# Nanobody variants against a Leptospira SCP-2 sterol transfer family protein

The target is an SCP-2 sterol transfer family protein from Leptospira, or possibly one domain of it.

Target sequence: MEADNMINSTILECLTLFQEKVNENPRMKTLLKNWNPIILVESNDLNDKYFLTIKDTRIVDIQNNYSEDINHLIHLRANSENIVSVFSGKLNPANAFLNGTLEVFAQEKDQIKLDAISLVLWGI

Starting nanobody, numbered sequentially along the chain: EVQLVESGGGVVQPGGSLRLSCVASRIDFSSYQFAWYRQTPGNQRDWLATITSQDLTVYADSVKGRFTVSRDNAKNTVYLQMNSLRPEDTALYYCRDTNLGYWGQGTLVTVSS

Co-folded model of the target and the binder:
Amino acid sequence: MEADNMINSTILECLTLFQEKVNENPRMKTLLKNWNPIILVESNDLNDKYFLTIKDTRIVDIQNNYSEDINHLIHLRANSENIVSVFSGKLNPANAFLNGTLEVFAQEKDQIKLDAISLVLWGI
Amino acid sequence: EVQLVESGGGVVQPGGSLRLSCVASRIDFSSYQFAWYRQTPGNQRDWLATITSQDLTVYADSVKGRFTVSRDNAKNTVYLQMNSLRPEDTALYYCRDTNLGYWGQGTLVTVSS
């Protein structure tokens, strides 16, 4: 545990920068209003799992431990390179979903919200 | 209602060390993520480090290997250990509770020869 606090994982670092970008953007107060999912980001090549907690128009925590009884789960799965590209704004998430490079297990309304977040942050 | 109070700032010489503290009140501290930022006059706040509720840590490239973030849930306190300080580290340092987004008042660090 303590040995890892001096070495960032590539996915965790990317998600933390994404978190900062979301949390600093004032348009998120409207976009994320009353939307409180847990987003599971899973790398299928590294077998890493990260849970993003969205609450009160912010990403409030990033966890790597298994969480039970998630009422509103959105699950995103890809290899680590594509995860980093999506969450850094280099890969359009809707296109990645359509061509199979990003798996999205979510209701349609949640997918629309995820696409809107990408549009607001990066224009894609 | 939520209050974050930074302390531990001061004047040090280049190469010196300081330990900043951020004491949080009126929150469920152990469940919250915290981050450290700094700001120089005329510039936006720069993110430095994050510690999650599960003690995962992430650092900005500018401070990797020199700064260490930690937390003590029993004391509702987040720490920033700053080593090998440089003049460009001179700034007002803030902690932030990521859950509710509150900022502290900041603590000034001056690194000067």

All structures and binding effects here come from predicted complexes and their scoring, not from measurement.

1. G101P leaves predicted affinity essentially unchanged. Gly101, in the nanobody's CDR3, only grazes the target's Arg58, and proline does the same. The ring restricts the backbone but adds no interaction, and the starting design remains the baseline.

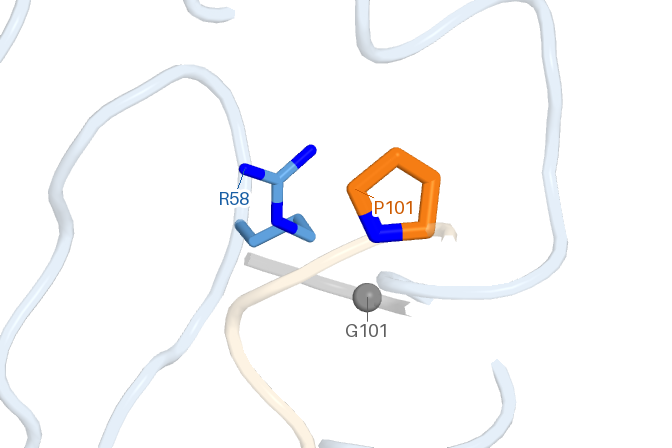
G101P near the target's Arg58, with the old side chain in gray, the new one in orange and target residues in blue. Here and below, any dashes link polar atoms that lie close in one sampled model; only those that persist from model to model count as bonds in the text.

2. V58A/N99S is inferior by the score. The nanobody's Val58, in CDR2, rests against Leu12, Glu13 and Thr16 on a target helix, and the shorter alanine gives up Thr16. Framework Trp47 also loses its packing against the target's Glu20. In CDR3, Ser99 keeps the contact with target Val60 and adds backbone hydrogen bonds, so thinner packing on the helix is the likelier cause, though the replacements are not separated.

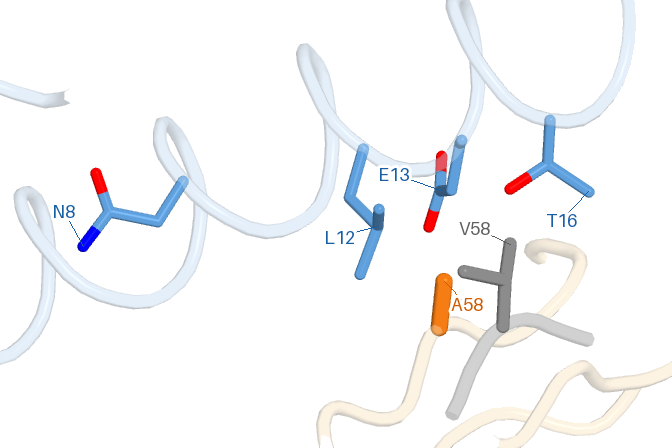
V58A with the target's Asn8, Leu12, Glu13 and Thr16.

3. Q54N raises predicted affinity and becomes the baseline. Gln54, in CDR2, lies against the target's Gln63 and hydrogen-bonds to the backbone of loop residues Asn64 and Asn65. Asparagine keeps the packing and bonds to the Asn64 side chain instead. One methylene shorter, it may place its amide at this loop with less flexibility to give up.

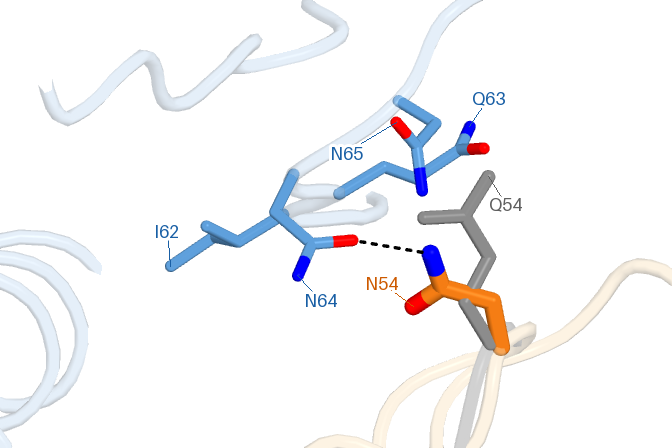
Q54N with the target's Ile62, Gln63, Asn64 and Asn65.

4. G101P, now alongside Asn54, makes predicted affinity fall sharply. Gly101 has no consistent target contact in this baseline, yet the variant cannot be placed reliably on the target. Lost contacts do not explain this, and the contrast with variant 1 suggests that proline's effect depends on the surrounding sequence.

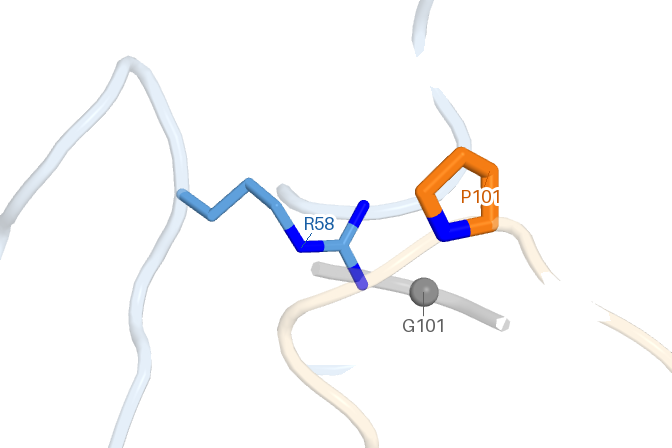
G101P near the target's Arg58, with the variant superposed on the earlier design's pose.

5. L100Y/G101P is far inferior by the score. Of these CDR3 residues, Leu100 just brushes the target's Arg58 and Gly101 makes no lasting contact. The variant's binding mode is uncertain. Proline alone has that effect on this baseline, so we learn little about the tyrosine.

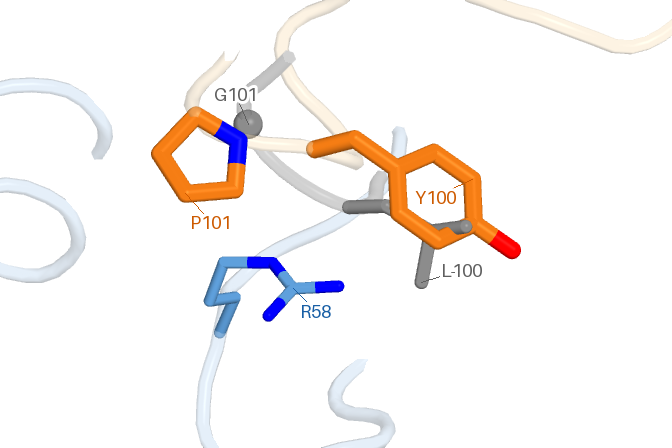
L100Y/G101P beside the target's Arg58.

6. S53A/Y59F/T98A brings a large fall in predicted affinity, and no dependable complex emerges. Each replacement removes a hydroxyl. In the baseline, CDR2 Ser53 bonds to the target's Asp61 through both backbone and side chain, while CDR3 Thr98 bonds to target Arg58 and the Val60 backbone. Tyr59, in CDR2, is peripheral. Losing polar anchors along the target strand is a plausible cause, but no single replacement can be blamed.

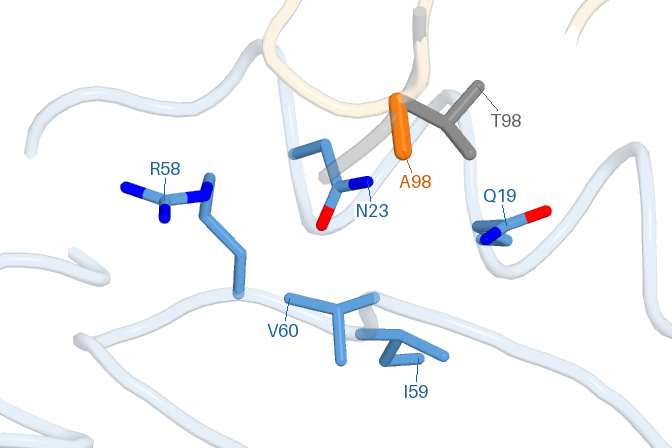
T98A with the target's Gln19, Asn23, Arg58, Ile59 and Val60.

7. Y59W/N99W/G101Y also ranks far below the baseline by the score. Of the three nanobody residues replaced, only Asn99 is really engaged, with a backbone hydrogen bond to the target's Arg58 and packing against Val60. Two new aromatics in this short CDR3 may crowd the strand or reshape the loop, but the predicted pose is too uncertain to tell.

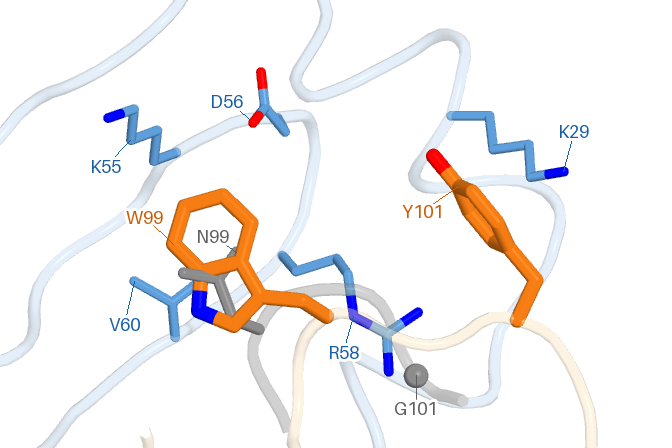
N99W/G101Y with the target's Lys29, Lys55, Asp56, Arg58 and Val60.

8. N54Q/L100Y lowers predicted affinity steeply. Glutamine returns to the backbone of the target's Asn64 and Asn65, surrendering the side-chain bond to Asn64, and Tyr100 skims target Arg58 just as leucine does. The direction agrees with variant 3, although these modest contact changes do not account for the size of the fall.

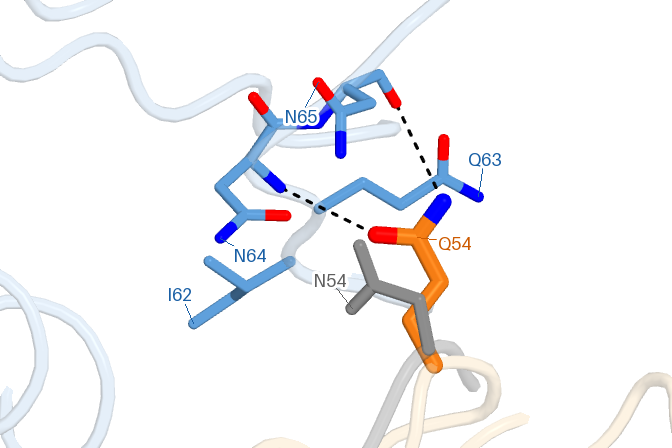
N54Q with the target's Ile62, Gln63, Asn64 and Asn65.

9. S31Q/V58A is inferior by the score. In CDR1, Gln31 loses serine's slight contact with the target's Asp61, while nearby Gln33 gains packing against that residue. Ala58 again falls short of target Thr16. This repeats the pattern of variant 2 and suggests that valine's branched side chain fills useful space on the helix.

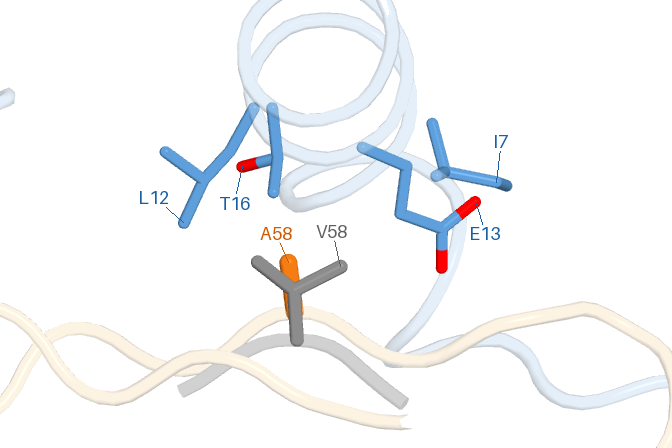
V58A with the target's Ile7, Leu12, Glu13 and Thr16.

10. With N54Q/V58A, predicted affinity falls. Gln54 adds packing against the target's Asn65 but again trades the Asn64 side-chain bond for backbone bonds. Ala58 keeps target Thr16 this time and loses Leu12. In all three variants that carry it, alanine covers only two of the three helix residues that valine reaches.

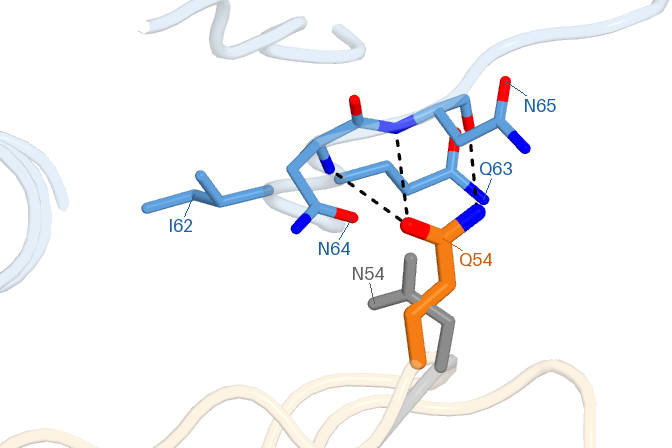
N54Q beside the target's Ile62, Gln63, Asn64 and Asn65.

11. L56S/V58I/G101T is much inferior by the score, with no well-defined placement on the target. In the baseline, CDR2 Leu56 spans the target's Leu12, Gln63 and Asn64, linking the helix to the strand end. Serine probably leaves that space underfilled, while isoleucine adds bulk where Val58 already meets the helix. Neither effect can be separated from the change in CDR3.

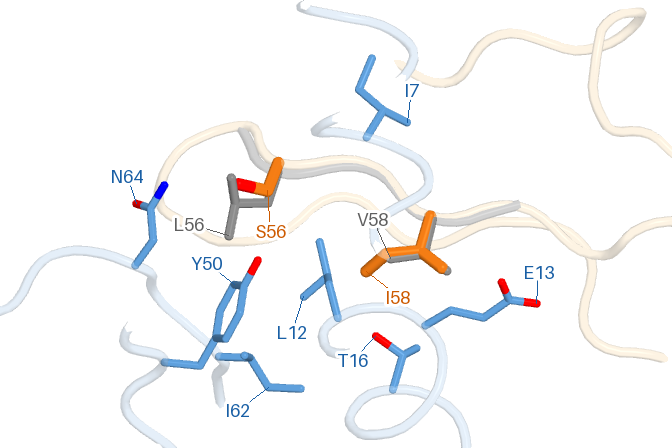
L56S/V58I superposed on the earlier design's pose, with the target's Ile7, Leu12, Glu13, Thr16, Tyr50, Ile62 and Asn64.

12. R96S/N99S/G101P is superior by the score, and all three CDR3 replacements enter the baseline. Position 96 makes no stable target contact before or after. Ser99 keeps the packing against target Val60 but loses the backbone bond to Arg58, which Pro101 lightly touches. The nanobody's Gln33 gains packing against target Asp61. These contacts explain little; the two serines may let the loop accommodate a proline that it tolerates poorly in variant 4.

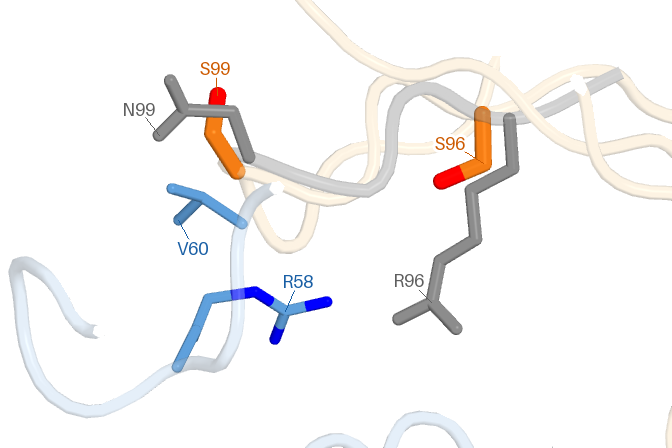
R96S/N99S with the target's Arg58 and Val60.

13. T57V lowers predicted affinity. Thr57, in CDR2, has only a glancing contact with the target's Leu12. Valine, similar in shape but lacking the hydroxyl, also brushes target Met6, Ile7 and Asn8 without packing firmly. No interface bond is lost, so the hydroxyl may matter for solvation or for the shape of CDR2.

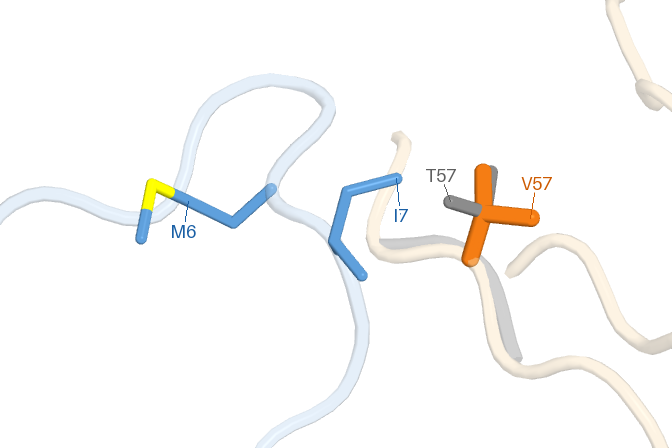
T57V near the target's Met6 and Ile7.

14. T57V/L100Y likewise trails the baseline by the score. Val57 now forms a main-chain hydrogen bond with the target's Asn5, while Tyr100 loses leucine's faint contact with target Arg58. Since T57V is unfavorable alone, the tyrosine need not be responsible, and the new bond does not rescue the variant.

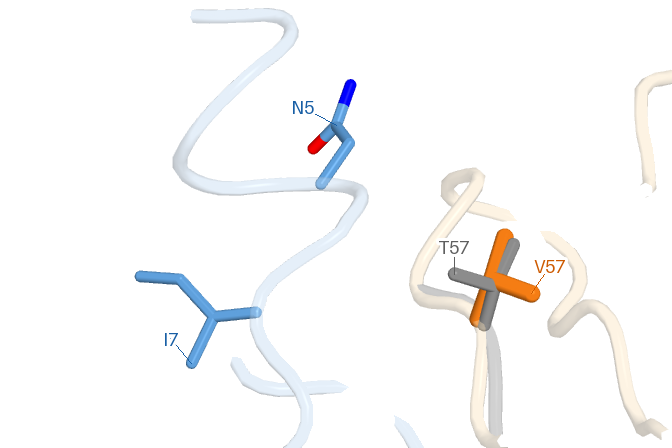
T57V near the target's Asn5 and Ile7.

15. L56F causes a steep drop in predicted affinity, and the model no longer settles on a reliable pose. This single replacement isolates the leucine that sits against the target's Leu12, Gln63 and Asn64. Phenylalanine is also hydrophobic, so its larger, flat ring probably fits the space badly. Taken with variant 11, this suggests that size and shape both matter here.

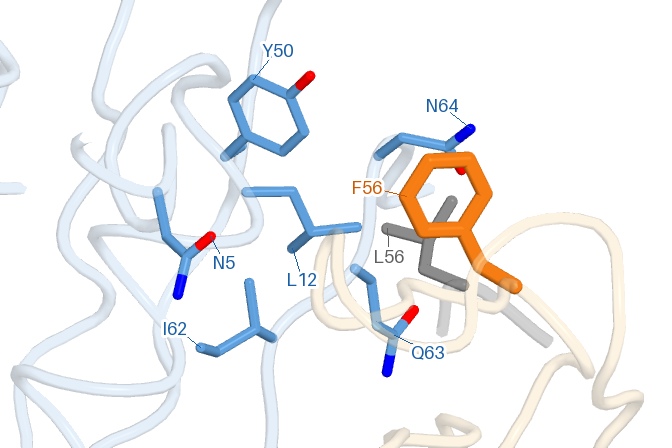
L56F with the target's Asn5, Leu12, Tyr50, Ile62, Gln63 and Asn64.

16. With Y32H/Y59L, predicted affinity rises, and the pair joins the baseline. Neither His32 in CDR1 nor Leu59 in CDR2 contacts the target consistently, and the old tyrosines offer only Tyr59's light touch on target Glu13. The gains lie elsewhere: the nanobody's Thr52 bonds to the backbone of target Ile62, and Leu56 reaches target Tyr50. Thr98 exchanges its bond to the target's Val60 backbone for packing. The pair may help indirectly by reseating the loops, though neither replacement can take the credit alone.

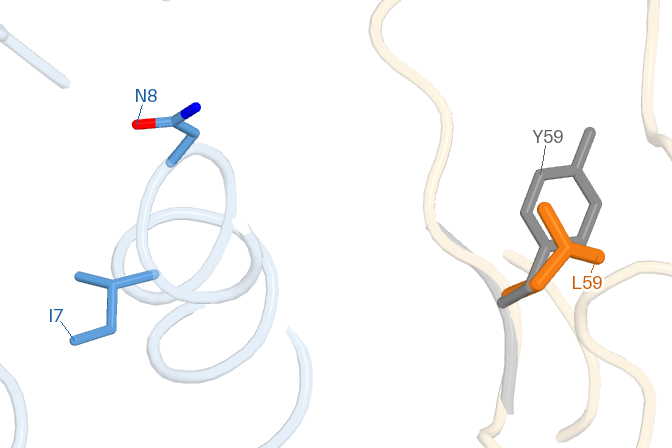
Y59L near the target's Ile7 and Asn8.

17. S31Y/T50S/S99D is inferior by the score. Tyr31, like serine, hardly meets the target's Asp61. In CDR2, Ser50 lacks threonine's methyl, and packing against target Thr16 fades to a light contact. Asp99 keeps target Val60 and forms a salt bridge with Lys55, but also approaches the like-charged Asp56. The nanobody's Asn54 shifts its bond from the side chain of target Asn64 to the backbone. Looser packing and repulsion may together outweigh the salt bridge.

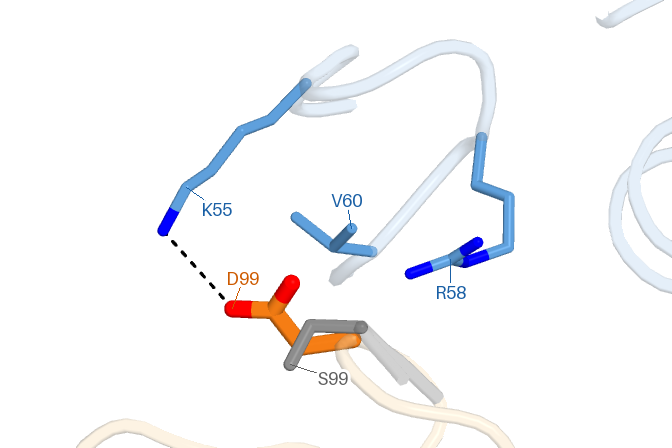
S99D with the target's Lys55, Arg58 and Val60.

The best design overall is variant 16, which carries Y32H/Q54N/Y59L/R96S/N99S/G101P. It is far superior to the start by the score, and its interface is predicted with confidence.

Final sequence: EVQLVESGGGVVQPGGSLRLSCVASRIDFSSHQFAWYRQTPGNQRDWLATITSNDLTVLADSVKGRFTVSRDNAKNTVYLQMNSLRPEDTALYYCSDTSLPYWGQGTLVTVSS

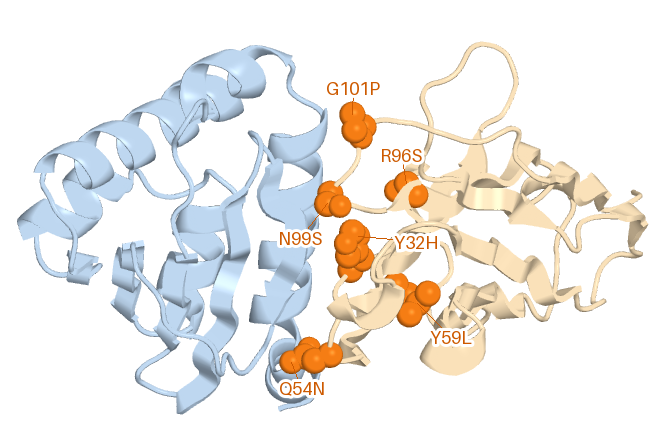
The whole final complex, with the target in pale blue, the nanobody in pale orange and side chains that differ from the start as orange spheres.

The predictions favor a binder that covers both the target's helix and its strand from Arg58 to Gln63. On the helix, the nanobody's Trp47, Thr50 and Val58 pack around target Thr16, with valine's branched side chain apparently preferable to alanine. Polar partners complete this patch: nanobody Gln33 bonds to Gln19, Tyr37 bonds to Glu20, and Lys64 pairs with Glu13. These three and Trp47 are never replaced, so their importance is inferred from contacts alone.

Along the strand, the models favor small polar side chains: nanobody Thr52 at the Ile62 backbone, Ser53 at Asp61, and Thr98 and Ser99 against Val60. The clearest preferences, each shown by a single replacement, are in CDR2: asparagine over glutamine at 54, facing target Asn64; leucine over phenylalanine at 56, between helix and strand; and threonine over valine at 57.

The predictions argue against shrinking the side chains on the helix and, less certainly because the replacements come in groups, against stripping hydroxyls along the strand, adding aromatics to CDR3 or placing an acid near target Asp56. Proline at nanobody position 101 is favored only together with Ser96 and Ser99, so it should be judged with the rest of its loop.